The target was the Knr4/Smi1-like domain-containing protein from Streptomyces.

Target sequence: MDFADFVALIDETRRLHPWWLAGFEPMRATEEDLDHVRRELSISLPADYLRFMSEIGGGAFGFMDIFPARSDSPQRDDVVAVNSQSWCPANFYAFAPVGTGDLWGFSRDGDEAIDGVFFLDHEDGSLTSEGMGFLDFLAANALRPR

Starting antibody Fv, numbered sequentially along each chain: VH: QVQLQQPGTDLVKPGASVKLSCKASGYDITYMLLHWVKQRPGQGLEWIGNIYASSGSINQNEKFKNKATLTVDKSSSTAYMHLSSLTSEDSAVYYCAILKDLHDYWGQGTTLTVSS VL: DIVMTQSQKFMSTSVGDRVSVTCKASQNIGDYLAWYQQKPGQSPKALIYSASTRASGVPDRFTGSGSGTDFTLTISDVQSEDLTEYFCEQNENYPYTFGGGTKLEIK

Every structure, and every gain, loss or tie described here, was computed rather than measured.

Trial 1 made VH Y27T+T30K in CDR-H1. The starting design could not be placed reliably on the target, so neither old residue had assignable contacts. The predicted binding outlook was positive, and this became the running best. VH Thr27 lay against target Gly101, and VH Lys30 formed a salt bridge with target Asp77. The charge pair may have anchored the loop, though the two changes were not separated here.

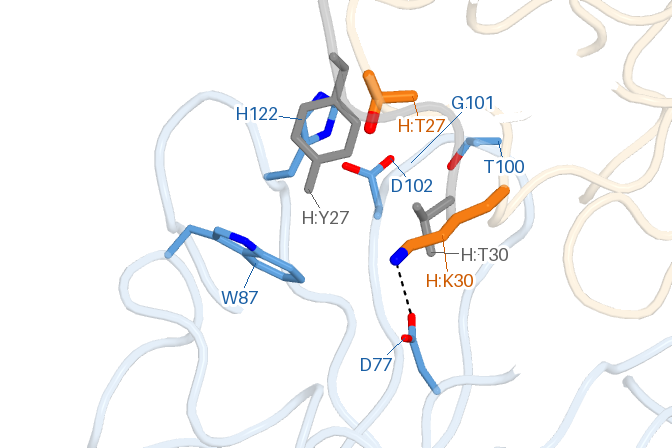
VH Y27T+T30K near target Asp77, Gly101 and His122, with old side chains gray, new ones orange and target residues blue. Only one of the repeated predictions is pictured each time, with dashes for its possible hydrogen bonds; the discussion ignores those that don't recur across predictions.

Trial 2 made VH S57R in CDR-H2, where the serine only grazed target Ala60. As modeled, the change appeared to enhance binding, and it was kept. The arginine packed against target Ala60, probably helped by its longer reach. VH Lys30 and Tyr31 gained hydrogen bonds to target Gln85 while VH Tyr52 lost its contacts with target Ala60 and Gly62, so the benefit may have involved a wider resettling.

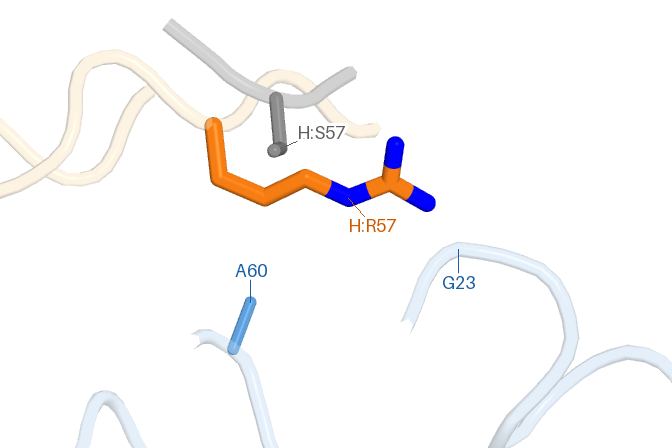
VH S57R with target Gly23 and Ala60.

Trial 3 made VL Y49L, replacing a framework tyrosine that brushed target Arg146. The predicted interface was about as stable as before, and the running best stood. The leucine found no lasting partner, which suggested that this peripheral position contributed little.

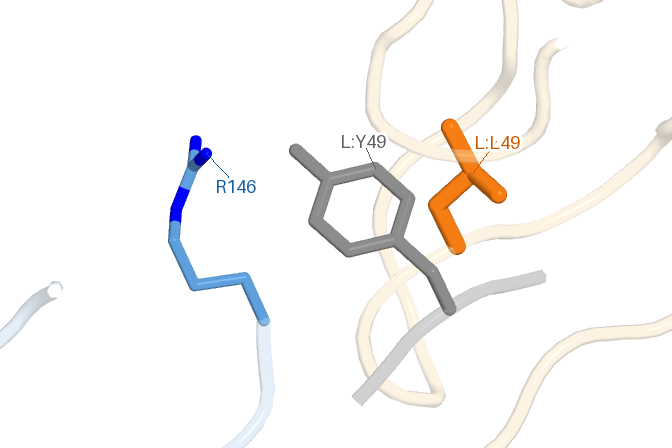
VL Y49L with target Arg146.

Trial 4 made VH Y31R. This CDR-H1 tyrosine packed against target Phe67, Trp87, Pro97, Gly101 and Leu103, hydrogen-bonded to target Gln85, and paired its backbone with target Gly99 and Gly101. Predicted affinity fell sharply relative to the running best, and the change was dropped. The variant had no reliable placement on the target. A flexible, charged side chain was probably a poor substitute for a flat ring in this largely hydrophobic pocket.

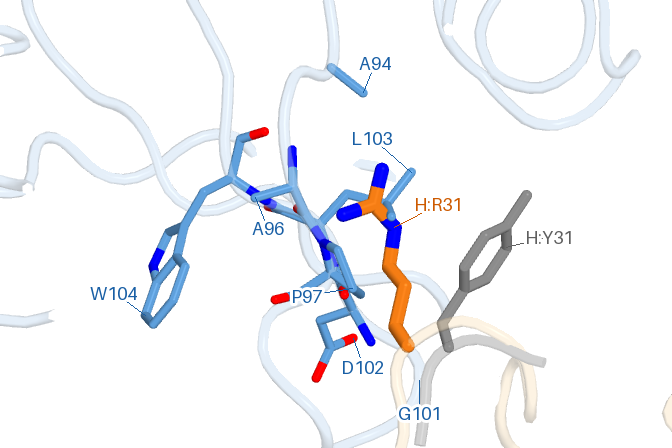
VH Y31R laid onto the earlier design's pose, with target Pro97, Gly101, Leu103 and Trp104.

Trial 5 made VL N93Y in CDR-L3, where the asparagine hydrogen-bonded to target Trp19 and Trp20 and rested against the former. The change compromised predicted affinity and was set aside. The tyrosine packed on target His17 instead. Despite new polar contacts elsewhere, losing a compact amide that could bond to the tryptophans was the likely cost.

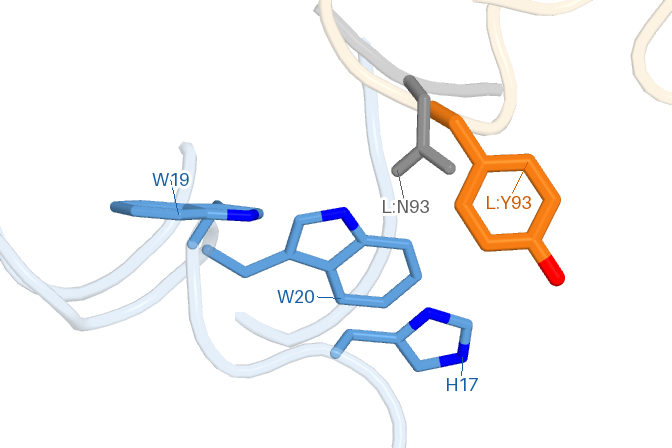
VL N93Y with target His17, Trp19 and Trp20.

Trial 6 made VH L33I, at a CDR-H1 residue that met target Gly99 through a backbone-to-backbone hydrogen bond. Modeled in complex, the variant seemed a much stronger binder, and it became the running best. The isoleucine kept that bond and also packed against the glycine. VH Arg57 gained a hydrogen bond to the backbone of target Met64 and a salt bridge with target Asp65. Isoleucine branches close to the backbone and favors an extended chain, which may have improved the fit and settled the neighboring loop.

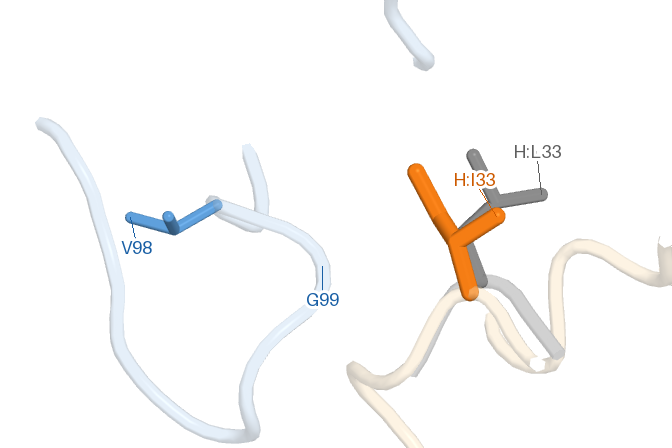
VH L33I with target Val98 and Gly99.

Trial 7 made VH Y31S. The tyrosine still occupied the pocket lined by target Phe67, Trp87, Pro97 and Leu103, now hydrogen-bonding to target Asp77 as well as Gln85. The predicted binding outlook was negative, so the tyrosine stayed. The serine made backbone bonds to target Gly99, Thr100 and Gly101 but packed only on Gly101, and VH Lys30 lost its bond to target Gln85. Backbone pairing apparently could not make up for a vacated pocket.

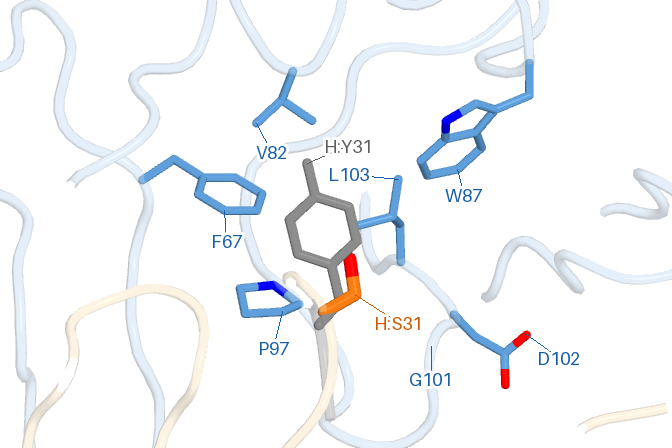
VH Y31S with target Phe67, Trp87, Pro97, Gly101 and Leu103.

Trial 8 made VL E92Y in CDR-L3, where the glutamate lay in loose contact with target His17, Trp20 and Pro145. In the model, binding appeared essentially unaffected, and the change was not adopted. The ring packed on target Trp20, but VL Asn93 lost its bond to target Trp19, and VL Tyr32 and Asn91 lost packing on target Arg144 and Arg146, respectively. Gain and losses may have canceled.

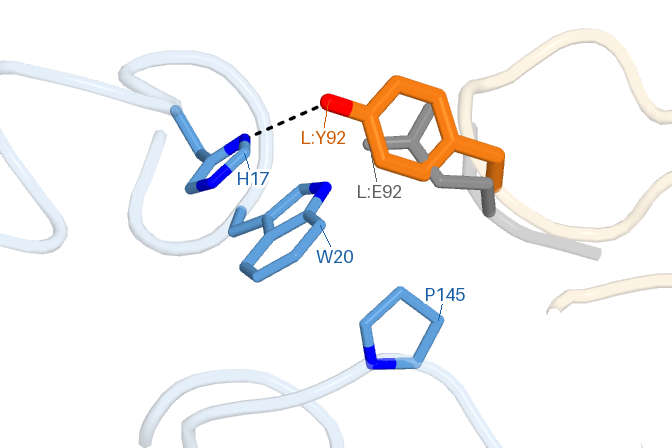
VL E92Y with target His17, Trp20 and Pro145.

Trial 9 made VH Y52K. The CDR-H2 tyrosine packed on target Phe63 and Asp65 and hydrogen-bonded to the backbone of the former. The predicted interface was far less stable, and the change was discarded. The lysine touched the same residues and bonded to the backbone of target Gly62, but VH Arg57 lost its bonds to target Gly62 and Met64 and its salt bridge with target Asp65. A second cation probably competed with the arginine, where the neutral ring had accommodated it.

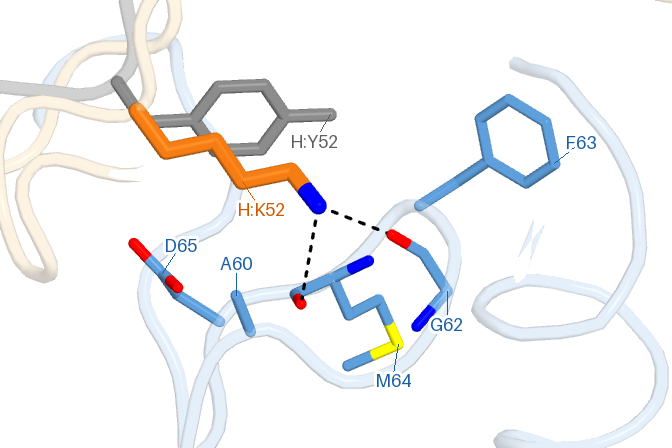
VH Y52K with target Gly62, Phe63, Met64 and Asp65.

Trial 10 made VH Y52D, replacing the same tyrosine on target Phe63 and Asp65. Predicted affinity decreased relative to the running best, which was retained. The aspartate gave up the packing and put a negative charge near target Asp65. VH Ser55 lost its hydrogen bonds to that residue, and VH Arg57 lost its bond to target Met64. Repulsion likely contributed, and with both charges disfavored, the site seemed to prefer a neutral ring.

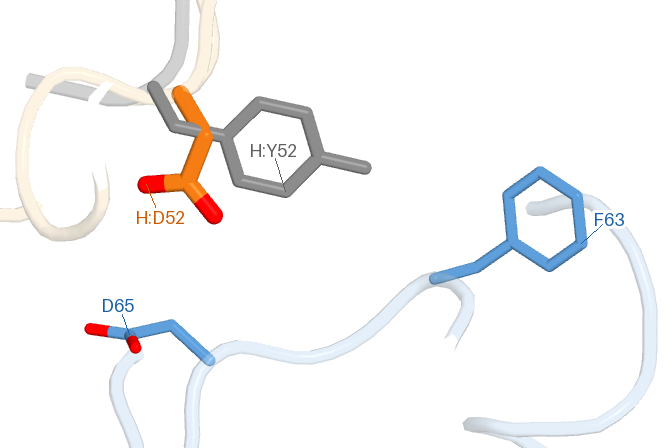
VH Y52D with target Phe63 and Asp65.

Trial 11 combined VH I33H + VL Y96D. The isoleucine packed and backbone-paired with target Gly99, while the CDR-L3 tyrosine only skimmed target Pro145. The pair compromised predicted affinity, and neither change was kept. The histidine lay against target Phe63 without the Gly99 contacts, and the aspartate had no stable partner. VH Lys30, Tyr52 and Arg57 also lost hydrogen bonds. Disrupted backbone pairing was a plausible cause, but the blame could not be assigned to either change alone.

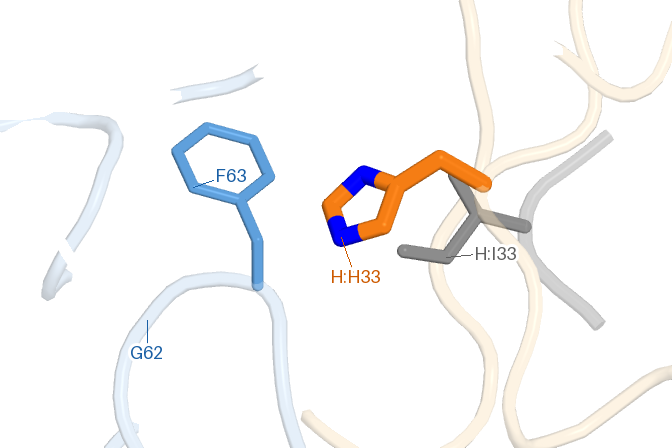
VH I33H with target Gly62 and Phe63, the old binder laid onto the new pose.

Trial 12 made VL Y94K, at a CDR-L3 tyrosine that rested on target Phe63. The modeled variant seemed a stronger binder and became the running best. The lysine packed on target Trp19, as VL Tyr96 now did too. A lysine can lay its hydrocarbon stem along an indole ring, which may have helped. However, VH Asp101 lost a salt bridge with target Arg146 and some packing disappeared elsewhere, so the contacts explained the gain only partly.

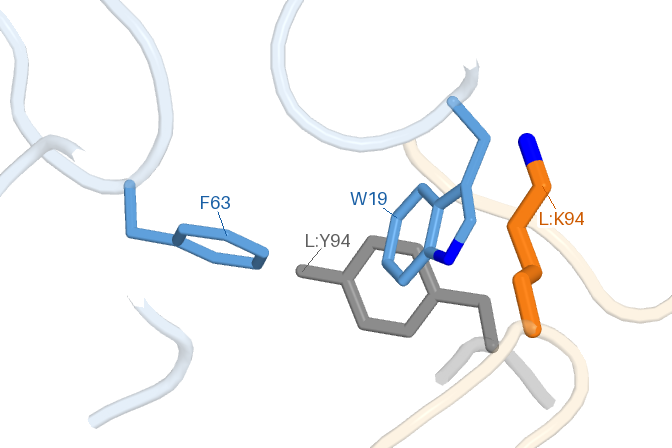
VL Y94K with target Trp19 and Phe63.

Trial 13 made VH S55K in CDR-H2, where the serine hydrogen-bonded to target Asp65 through both backbone and side chain. The predicted binding outlook was strongly negative, and the serine was retained. Rather than pairing with that aspartate, the lysine lay against target Arg76, bringing positive charges together. VH Ser54 picked up a bond to target Asp65, but this apparently did not offset the repulsion and the lost serine bonds.

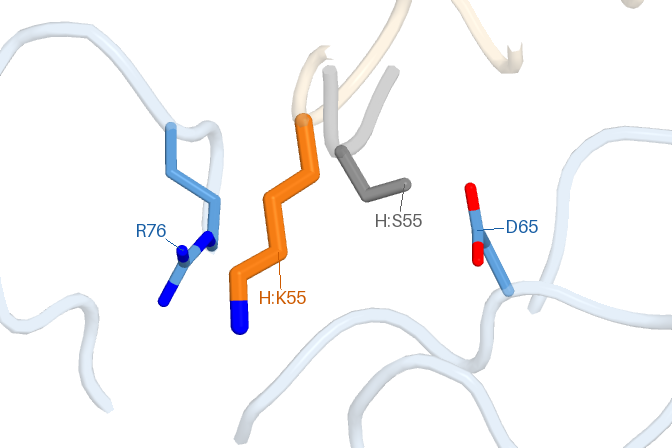
VH S55K with target Asp65 and Arg76.

Trial 14 made VH T27Y, restoring the starting residue in place of a threonine that packed on target His122. Modeled binding appeared about the same, so the threonine stayed. The tyrosine spread across target Gly101, His122 and Glu123 and hydrogen-bonded to the last, while VH Gly26 lost its backbone bond to target His122. This tolerance hinted that VH Lys30 had mattered more in trial 1, although the surrounding design had since changed.

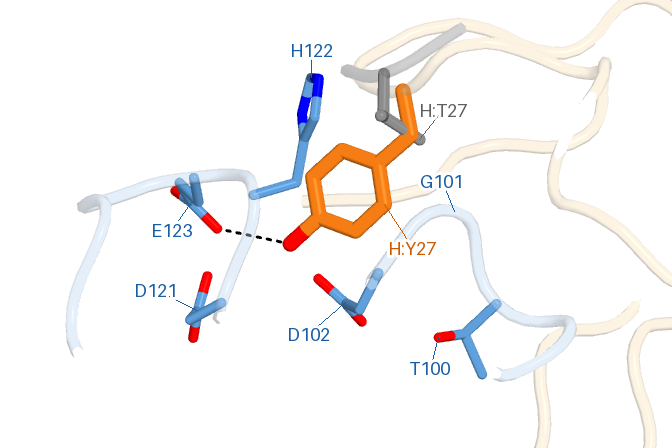
VH T27Y with target Gly101, His122 and Glu123.

Trial 15 made VH Y31K, again replacing the ring that sat among target Phe67, Trp87, Pro97 and Leu103 and bonded to target Gln85. The predicted interface was much less stable, and the change was rejected. The lysine kept the backbone pairing and reached target Trp87, Gly101 and Leu103, but missed target Phe67, Pro97 and Gln85. Together with the arginine and serine results, this suggested that the pocket needed an aromatic ring and tolerated positive charge especially poorly.

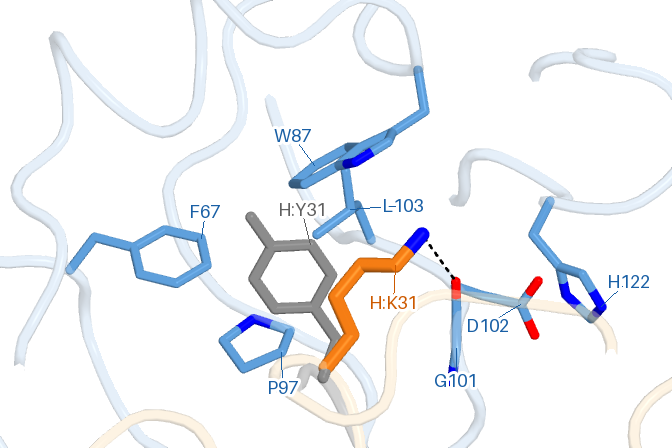
VH Y31K with target Phe67, Trp87, Pro97, Gly101 and Leu103.

Trial 16 made VH Y52D+S54G. The tyrosine packed on target Phe63 and Asp65, and the serine lightly touched target Asp65, Phe67, Gln75, Arg76 and Pro97. Predicted affinity dropped far below that of the running best, and the pair was discarded. The aspartate again sat near target Asp65, VH Ser55 again lost its bonds there, and the glycine grazed only target Gln75 and Arg76. Glycine may have loosened the loop further, but it was never tried alone, and trial 10 had used a different running best.

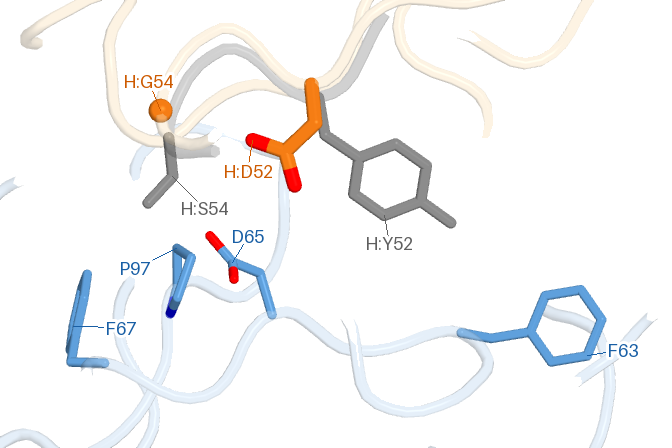
VH Y52D+S54G with target Phe63, Asp65, Phe67 and Pro97.

Trial 17 made VL N91V in CDR-L3, where the asparagine made glancing contact with target Pro145 and Arg146. The change spared predicted affinity without improving it and was not carried forward. The valine touched the same residues just as lightly, and VL Tyr32 regained packing on target Arg144. The position seemed too loosely engaged for its polarity to matter.

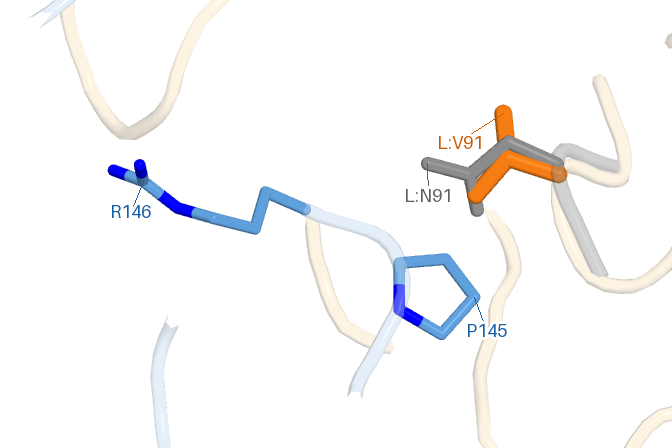
VL N91V with target Pro145 and Arg146.

The best design overall was that of trial 12, carrying VH Y27T+T30K+L33I+S57R and VL Y94K. Its predicted binding was far better than that of the start, and its interface was modeled with confidence.

Final sequence: VH: QVQLQQPGTDLVKPGASVKLSCKASGTDIKYMILHWVKQRPGQGLEWIGNIYASSGRINQNEKFKNKATLTVDKSSSTAYMHLSSLTSEDSAVYYCAILKDLHDYWGQGTTLTVSS VL: DIVMTQSQKFMSTSVGDRVSVTCKASQNIGDYLAWYQQKPGQSPKALIYSASTRASGVPDRFTGSGSGTDFTLTISDVQSEDLTEYFCEQNENKPYTFGGGTKLEIK

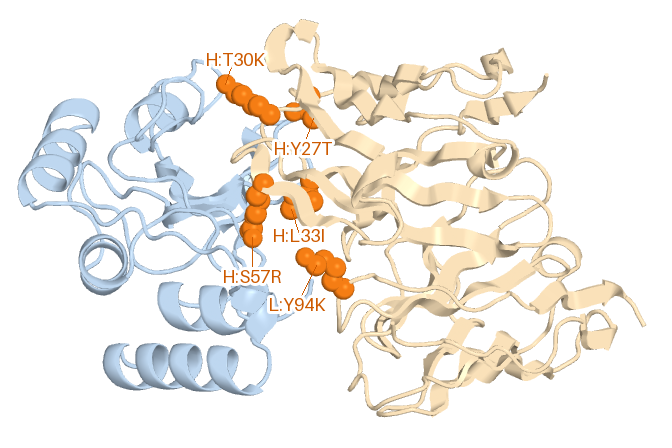
The final complex, with the target pale blue, the binder pale orange and side chains that differ from the start as orange spheres.

For this target, the predictions favored an interface built on CDR-H1 and CDR-H2. VH position 31 called for tyrosine, filling the pocket of target Phe67, Trp87, Pro97 and Leu103 and bonding to target Gln85. Beside it, the models favored isoleucine at VH 33 against target Gly99, and lysine at VH 30 facing target Asp77. Around target Asp65 they preferred a neutral aromatic at VH 52, a small hydrogen-bonding serine at VH 55, and arginine at VH 57 to form the salt bridge and reach the target backbone. CDR-L3 added a patch on target Trp19, best served among the residues tried by asparagine at VL 93 and lysine at VL 94.

The predictions disfavored a small or positive side chain at VH 31, either charge at VH 52, a lysine at VH 55 near target Arg76, and a bulky ring at VL 93. The substitutions tried at VH 27 and VL 49, 91 and 92 made little predicted difference, even when they added contacts.